# Designing a minibinder against an Aeromonas caviae transcriptional repressor

The target was a transcriptional repressor from Aeromonas caviae, possibly a single domain of it.

Target sequence: MSMTENQERVLVALQQAQQALGAYDLLERLRRPGFSSPTQIYRALDQLIQHGLVYRLETLNAYISCSPLGDCRSRSRAFAICDSCGQVNELLADDLTHHIQQGANRLGFALGRVALEIHGQCTTCTRLAQFGR

Starting binder sequence: GPRRDFDVYAAAHFARDGGDLVIEDIDVGVDVDADEDERRALRRAVKEELEEYLRALARRARR

The predicted pose of the binder on its target:
Amino acid sequence: MSMTENQERVLVALQQAQQALGAYDLLERLRRPGFSSPTQIYRALDQLIQHGLVYRLETLNAYISCSPLGDCRSRSRAFAICDSCGQVNELLADDLTHHIQQGANRLGFALGRVALEIHGQCTTCTRLAQFGR
Amino acid sequence: GPRRDFDVYAAAHFARDGGDLVIEDIDVGVDVDADEDERRALRRAVKEELEEYLRALARRARR
């Protein structure tokens, strides 16, 4: 697949951040020539999402790069999101999707895409809250 | 094909209750071309599986 330079820059920025970034965060990070407006960012993001390389987190209105081993267009997407620091980790959801698929088959439906966003507090933030008051 | 595909979006919130992780809220949506009775059945099935998955996740996180 051939990517434009703008698409490549956005993808690399998301990969390097290893956290969810909003459109404003991306624009700020990519101020070099080629990104002068939010429209350019959204166009790049839309194409990256269409190609399965980026996922939009609905609860945060922010974006992450997909795992190098996985395509965001695969069936299961489960993410743990820390409400305190914004850290995002992808979780294994195979058992969940298998059980949903079994139930859905009995109802006459086939499972397509699953997106699960789990909010909570990561271990680091939990420890800080316990010690920092 | 003749099968009807459905997509799932779900969001869940954990909170701390002392040392325990507790499911505070679960929102489940299904995107499917089906009547309301069928959508309700799908949402219920998904929510039941999601609750079990989340409880298992919370038990692992306590270790």

All structures and outcomes here are model predictions, untested by experiment.

## Candidate 1: F6W and A11E

With F6W and A11E, the binder was predicted to bind far more weakly than the starting design, which served as the template for replacements and comparisons. Phe6, on the binder's first strand, had nestled among target Ile100, Ala104, Phe109, Ala110 and Leu111. Trp6 retained only Ile100 and Leu111, and binder positions 4 and 6 lost their backbone hydrogen bonds to the target. Glu11, like the alanine, merely grazed target Thr59 and Glu117. An oversized indole may have pried the strand loose, though repulsion from Glu117 could have contributed.

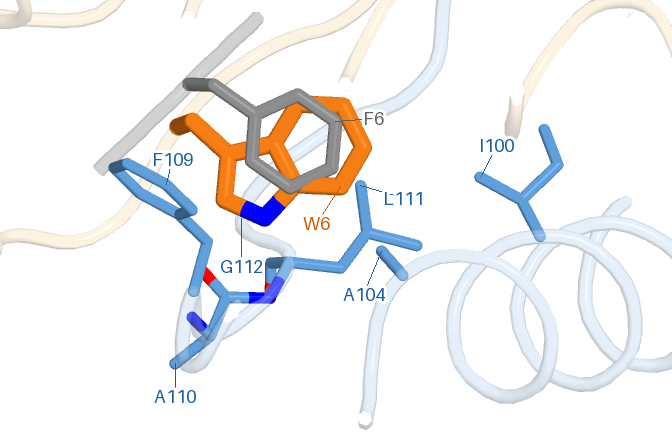
F6W among target Ile100, Ala104, Phe109 and Leu111, with the old side chain gray, the new one orange and target residues blue. Dashes in these pictures mark polar contacts in a single prediction; the text goes by what most predictions agree on, which may be fewer bonds.

## Candidate 2: D5I and V8L

D5I and V8L left predicted binding essentially unchanged. On the binder's first strand, Ile5 only skimmed the target, much as the aspartate had. Leu8 preserved valine's backbone hydrogen bonds to target Arg113 and Ala115 and its contact with Val114, so there seemed to be room for a slightly longer aliphatic side chain.

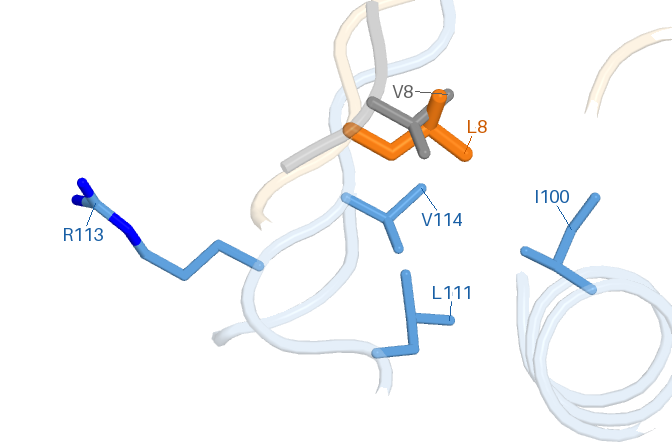
V8L beside target Ile100, Leu111, Arg113 and Val114.

## Candidate 3: R3K and F6Y

The candidate carrying R3K and F6Y matched the template in silico. Lys3, in the binder's N-terminal loop, gave up arginine's contact with target Ala110. Tyr6 reproduced phenylalanine's packing and its backbone bonds to target Ala110 and Gly112, suggesting that this pocket could accept an added hydroxyl.

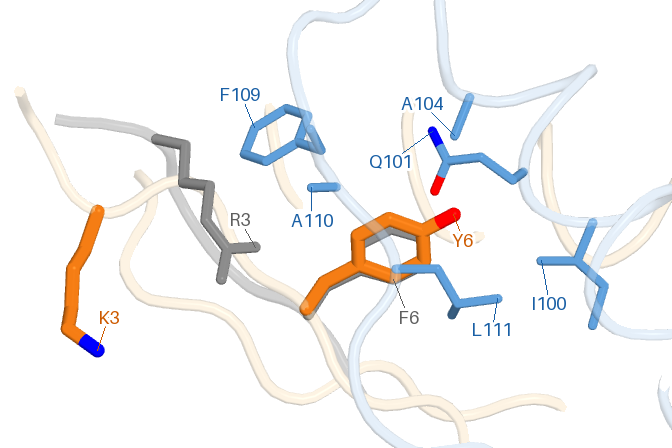
F6Y and R3K near target Ile100, Ala104, Phe109, Ala110 and Leu111.

## Candidate 4: E49R and L57V

Two replacements in the binder's helix, E49R and L57V, made no appreciable difference to predicted affinity. Glu49 had lain against target His99 and Ile100; Arg49 formed a hydrogen bond involving the backbone with His99 and traded Ile100 for Gly103. The shorter Val57 no longer reached target Leu91. Either both changes mattered little, or a gain offset a loss.

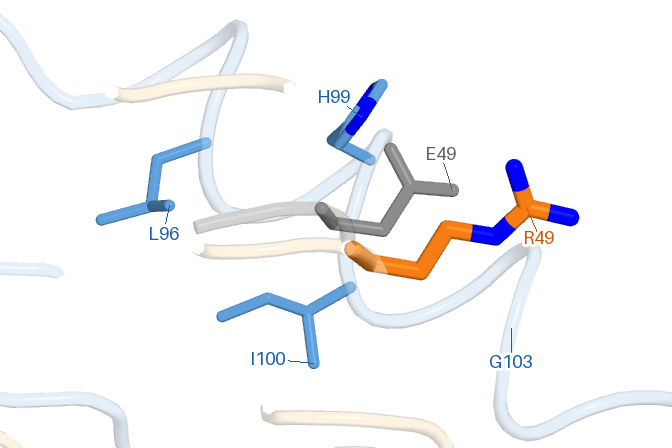
E49R alongside target Leu96, His99, Ile100 and Gly103.

## Candidate 5: D7W and L50F

Combining D7W with L50F gave a binder that underperformed in silico. On the strand, Asp7 had hydrogen-bonded to the backbone of target Arg113, whereas Trp7 only rested against that residue. On the helix, Phe50 met target Leu96 in place of Leu116. The lost polar bond, a poorly fitting ring at position 50, or both could have been responsible.

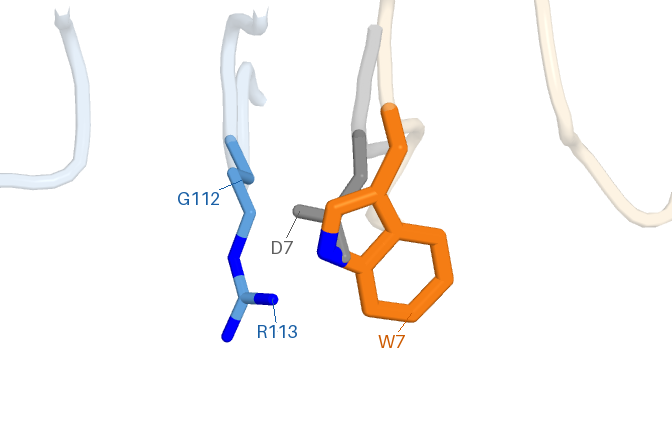
D7W next to target Gly112 and Arg113.

## Candidate 6: V8Y and Y9L

V8Y together with Y9L was predicted to weaken binding. Tyr8 maintained the strand's backbone pairing and reached beyond target Val114 to Ile100 and Leu111. Leu9 added target Glu58 and Glu117 to tyrosine's contact with Ala115. The broader contacts did not explain the decline, although a large ring at position 8 might have crowded a space that had accepted leucine.

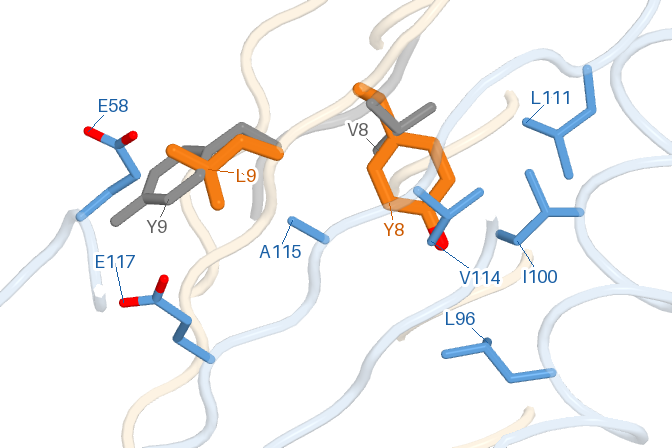
V8Y and Y9L with target Glu58, Ile100, Leu111, Val114, Ala115 and Glu117.

## Candidate 7: A12S and V46L

The binder bearing A12S and V46L fell short of the template in silico. Its whole position on the target changed. Ser12 lost alanine's backbone bonds to target Glu117 and His119, and binder Arg4 and Phe6 lost theirs to target Ala110. On the helix, Leu46 extended from target Ile100 to Gly103 and Ala104, while Glu49 gained a salt bridge to target Arg106. These gains apparently could not repay the frayed strand pairing, which either replacement might have caused.

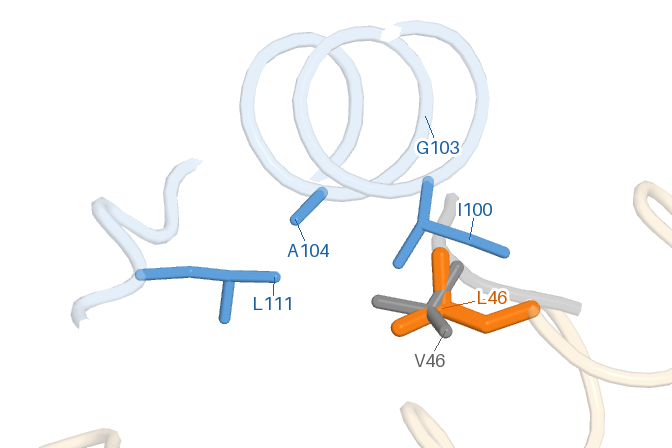
V46L facing target Ile100, Gly103, Ala104 and Leu111.

## Candidate 8: F14I and V46I

Predicted binding held steady with F14I and V46I. Ile14, late in the binder's first strand, kept phenylalanine's contact with target Ile118 and its backbone bond to His119, so an aromatic ring seemed dispensable there. Ile46 sat against target Ile100 as valine had, perhaps because both are branched at the beta carbon.

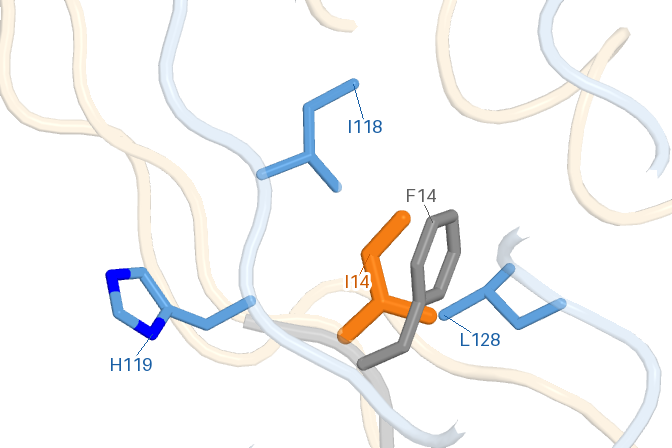
F14I near target Ile118, His119 and Leu128.

## Candidate 9: F14L and A45V

With F14L and A45V, the binder was predicted to bind more tightly, and this candidate became the template. Leu14 preserved the interactions with target Ile118 and His119. On the helix, Ala45 had made no lasting contact, but Val45 reached target Gly103, and binder Ala41 now met target Leu107. Glycine leaves a hollow on a helix surface that valine could plausibly fill, though a better fit of Leu14 may also have helped.

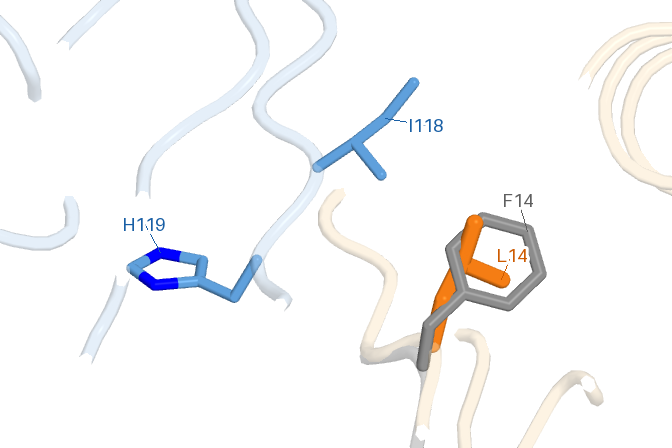
F14L against target Ile118 and His119.

## Candidate 10: A41R and L57Q

A41R and L57Q, made on the new template, performed on a par with it in silico. Arg41 only brushed target Leu107, where alanine had sat snugly. Gln57 gave up what had become marginal leucine contacts with target Leu91 and Ile118. Both helix positions seemed peripheral enough to tolerate polar residues.

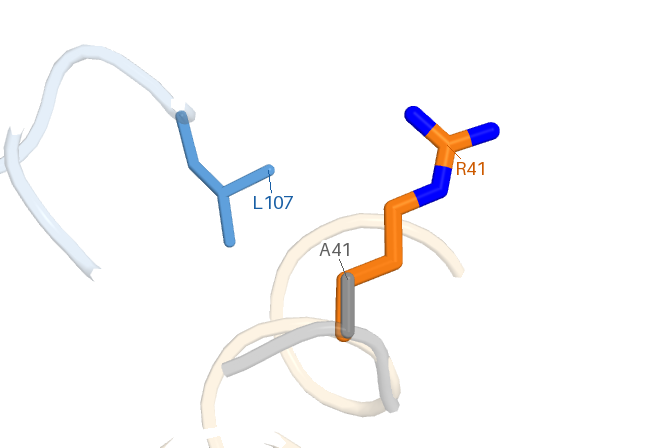
A41R beside target Leu107.

## Candidate 11: D5R and L50V

No clear change in predicted affinity followed D5R and L50V. Where Asp5 had hardly engaged the target, Arg5 hydrogen-bonded to the backbone of target Leu111. Val50 drew back from target Leu116, leaving only glancing contact with it and Leu96. An exposed hydrogen bond competes with water, which may explain why the new one brought no net benefit.

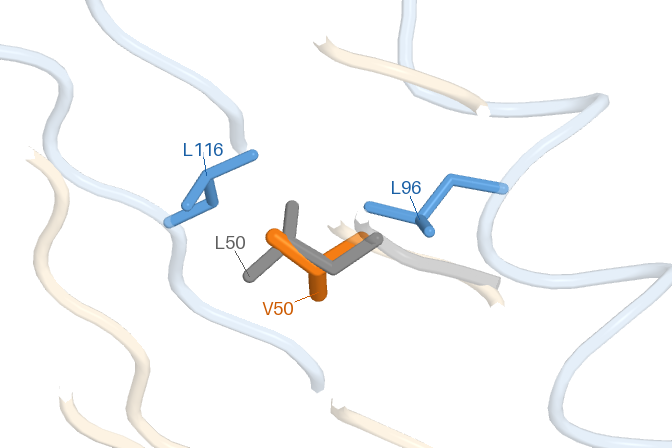
L50V opposite target Leu96 and Leu116.

## Candidate 12: D7E and H13Q

The strand replacements D7E and H13Q were neutral in silico. Glu7 stayed against target Arg113 but lost aspartate's hydrogen bond to its backbone, so that bond alone seemed unlikely to explain the decline in candidate 5. Gln13 took over both of histidine's roles, hydrogen-bonding to target Asp83 and lying against His119.

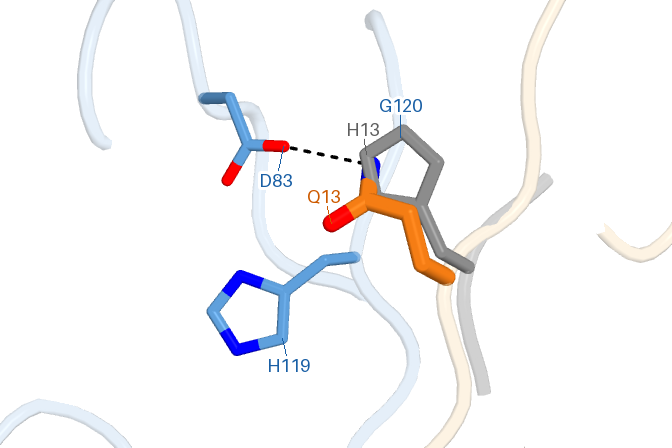
H13Q with target Asp83, His119 and Gly120.

## Candidate 13: F6L and L50I

A binder with F6L and L50I was expected to bind about as well as the template. Of phenylalanine's packing partners, Leu6 kept only target Leu111, yet the backbone bonds to Ala110 and Gly112 survived. Ile50 added target Leu96 to the Leu116 contact. Set against Trp6, this suggested that intact strand pairing mattered more than a completely filled pocket.

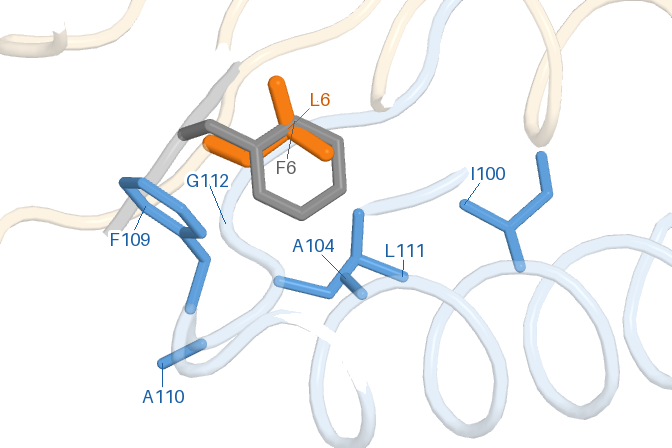
F6L among target Ile100, Ala104, Phe109 and Leu111.

## Candidate 14: A11V and L50I

Pairing A11V with L50I produced no evident gain or loss in silico. Val11 settled against target Thr59, which alanine had only grazed, and Ile50 again spanned target Leu96 and Leu116. Binder Ala41, meanwhile, lost target Leu107. The small additions of nonpolar contact seemed to bring little overall.

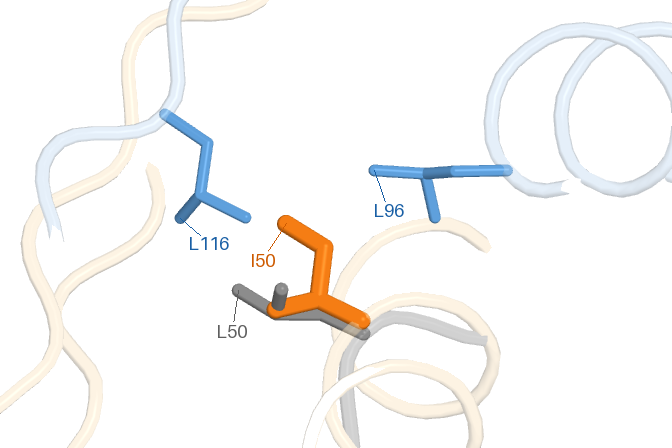
L50I against target Leu96 and Leu116.

## Candidate 15: Y9F and L50V

Y9F with L50V outperformed the template in silico, and both replacements were carried forward. In the outgoing template Tyr9 had contacted target Glu58, whereas Phe9 also lay against Ala115 and Glu117. Val50 again loosened the contact with target Leu116, while binder Tyr53 gained packing against target Leu92. Since L50V had been neutral alongside D5R, a better-seated ring at position 9 was a plausible explanation, but neither replacement was tried alone.

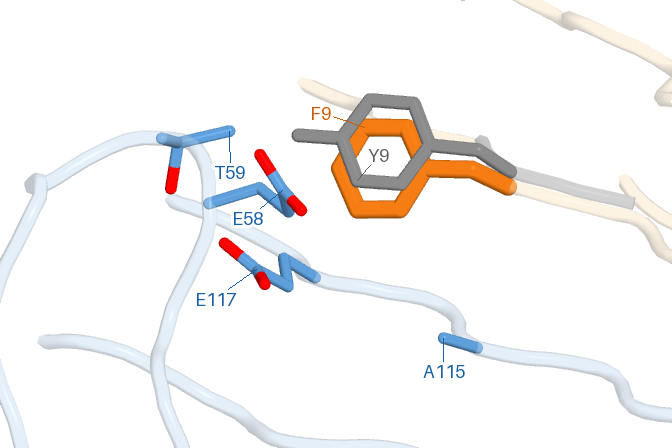
Y9F near target Glu58, Thr59, Ala115 and Glu117.

## Candidate 16: V46W and Y53I

Relative to this new template, V46W and Y53I were predicted to bind more weakly. Tyr53 had anchored the binder's helix, hydrogen-bonding to the backbone of target Leu92 and contacting Leu92, Leu96 and Leu116; Ile53 retained only Leu96. Trp46 reached past target Ile100 to Val114, while binder Ala41 and Val45 lost target Leu107 and Gly103, respectively. Removing the anchor, wedging in an indole, or both may have unsettled the helix.

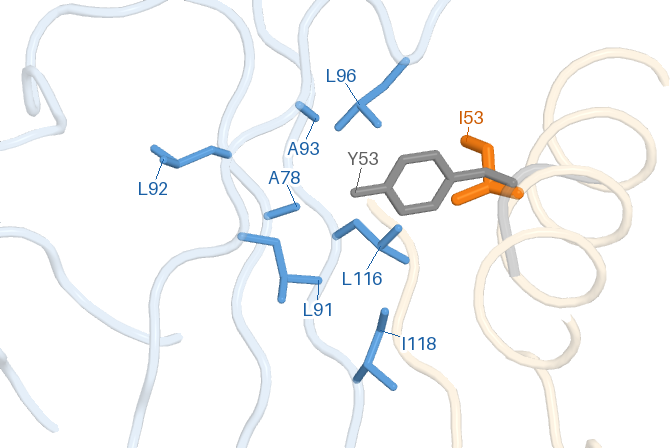
Y53I near target Leu91, Leu92, Leu96, Leu116 and Ile118.

## Candidate 17: A11V and E38N

A11V and E38N neither raised nor lowered predicted affinity appreciably. Val11 once more contacted target Thr59 without net benefit. On the binder's helix, Asn38 lay against target Phe109 as glutamate had, suggesting that this contact did not need a negative charge.

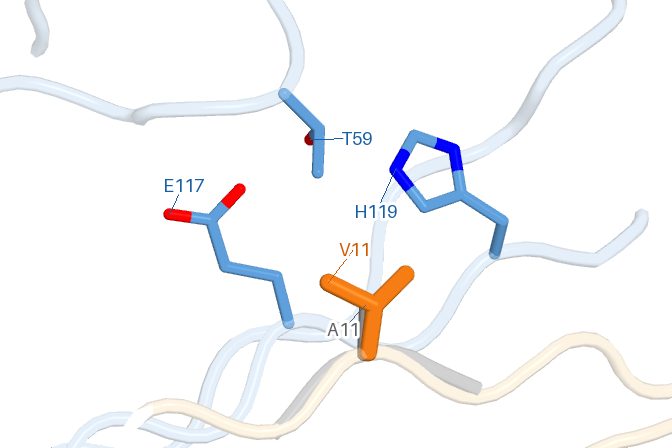
A11V beside target Thr59, Glu117 and His119.

## Candidate 18: R3N and R16Y

With R3N and R16Y, the binder remained level with the template in silico. Asn3 extended the loop's contact from target Ala110 to Gly108 and Phe109, and binder Arg4 gained a backbone bond to target Gly108, though binder Ala41 lost target Leu107. At the strand's far end, Tyr16 was as marginal as arginine, just skimming target Thr126. Lengthening the pairing at this edge appeared to add little.

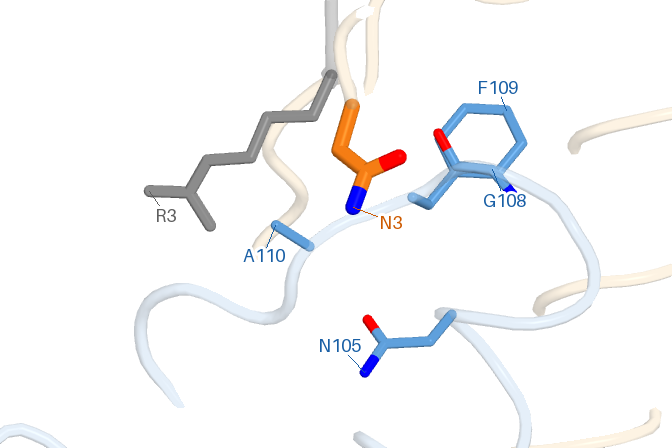
R3N near target Asn105, Gly108, Phe109 and Ala110.

## The final design

The best design was candidate 15, carrying Y9F, F14L, A45V and L50V. It was predicted to bind far more tightly than the starting binder, with a confidently modelled interface.

Final binder sequence: GPRRDFDVFAAAHLARDGGDLVIEDIDVGVDVDADEDERRALRRVVKEEVEEYLRALARRARR

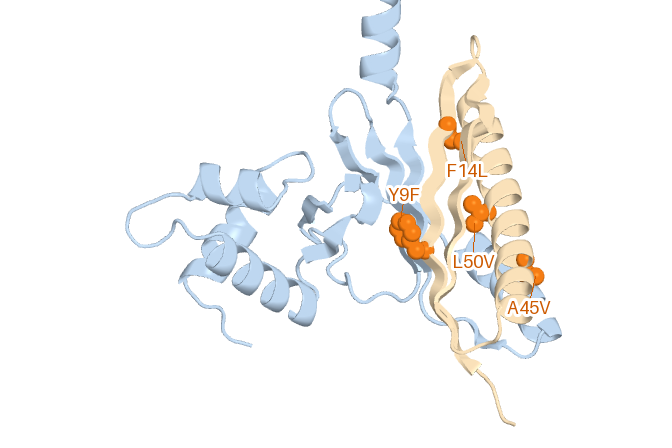
The whole final complex, with the target pale blue, the binder pale orange and side chains that differ from the start as orange spheres.

## What this target wants from a binder

The predictions favored a binder strand paired along target residues 110 to 119, through backbone hydrogen bonds from binder positions 4, 6, 7, 8, 10, 12 and 14, with position 7 contributing through its side chain. Position 6 suited Phe, Tyr or Leu, and position 8 Val or Leu. The favored design had Phe9 across target Glu58, Ala115 and Glu117, Ala at 10 and 12, and Leu14 against target Ile118.

On the binder's helix, the predictions favored nonpolar contact with the target's helix and adjoining residues: Leu42 against target Ala104, Leu107 and Phe109, Val45 over Gly103, and Val or Ile at 46 against Ile100. Position 50 accepted Val, Ile or Leu, and Tyr53 supplied both packing and a hydrogen bond to target Leu92. Binder positions 3, 5, 16, 38, 41, 49 and 57 appeared permissive.

The models argued above all against disturbing the strand pairing. Weaker predicted binding accompanied extra bulk (Trp at 6, 7 or 46, Tyr8, Phe50 and Leu46), as well as Leu9, Glu11, Ser12 and the loss of Tyr53. Because replacements came in pairs, each of these remained a suspect rather than an established cause.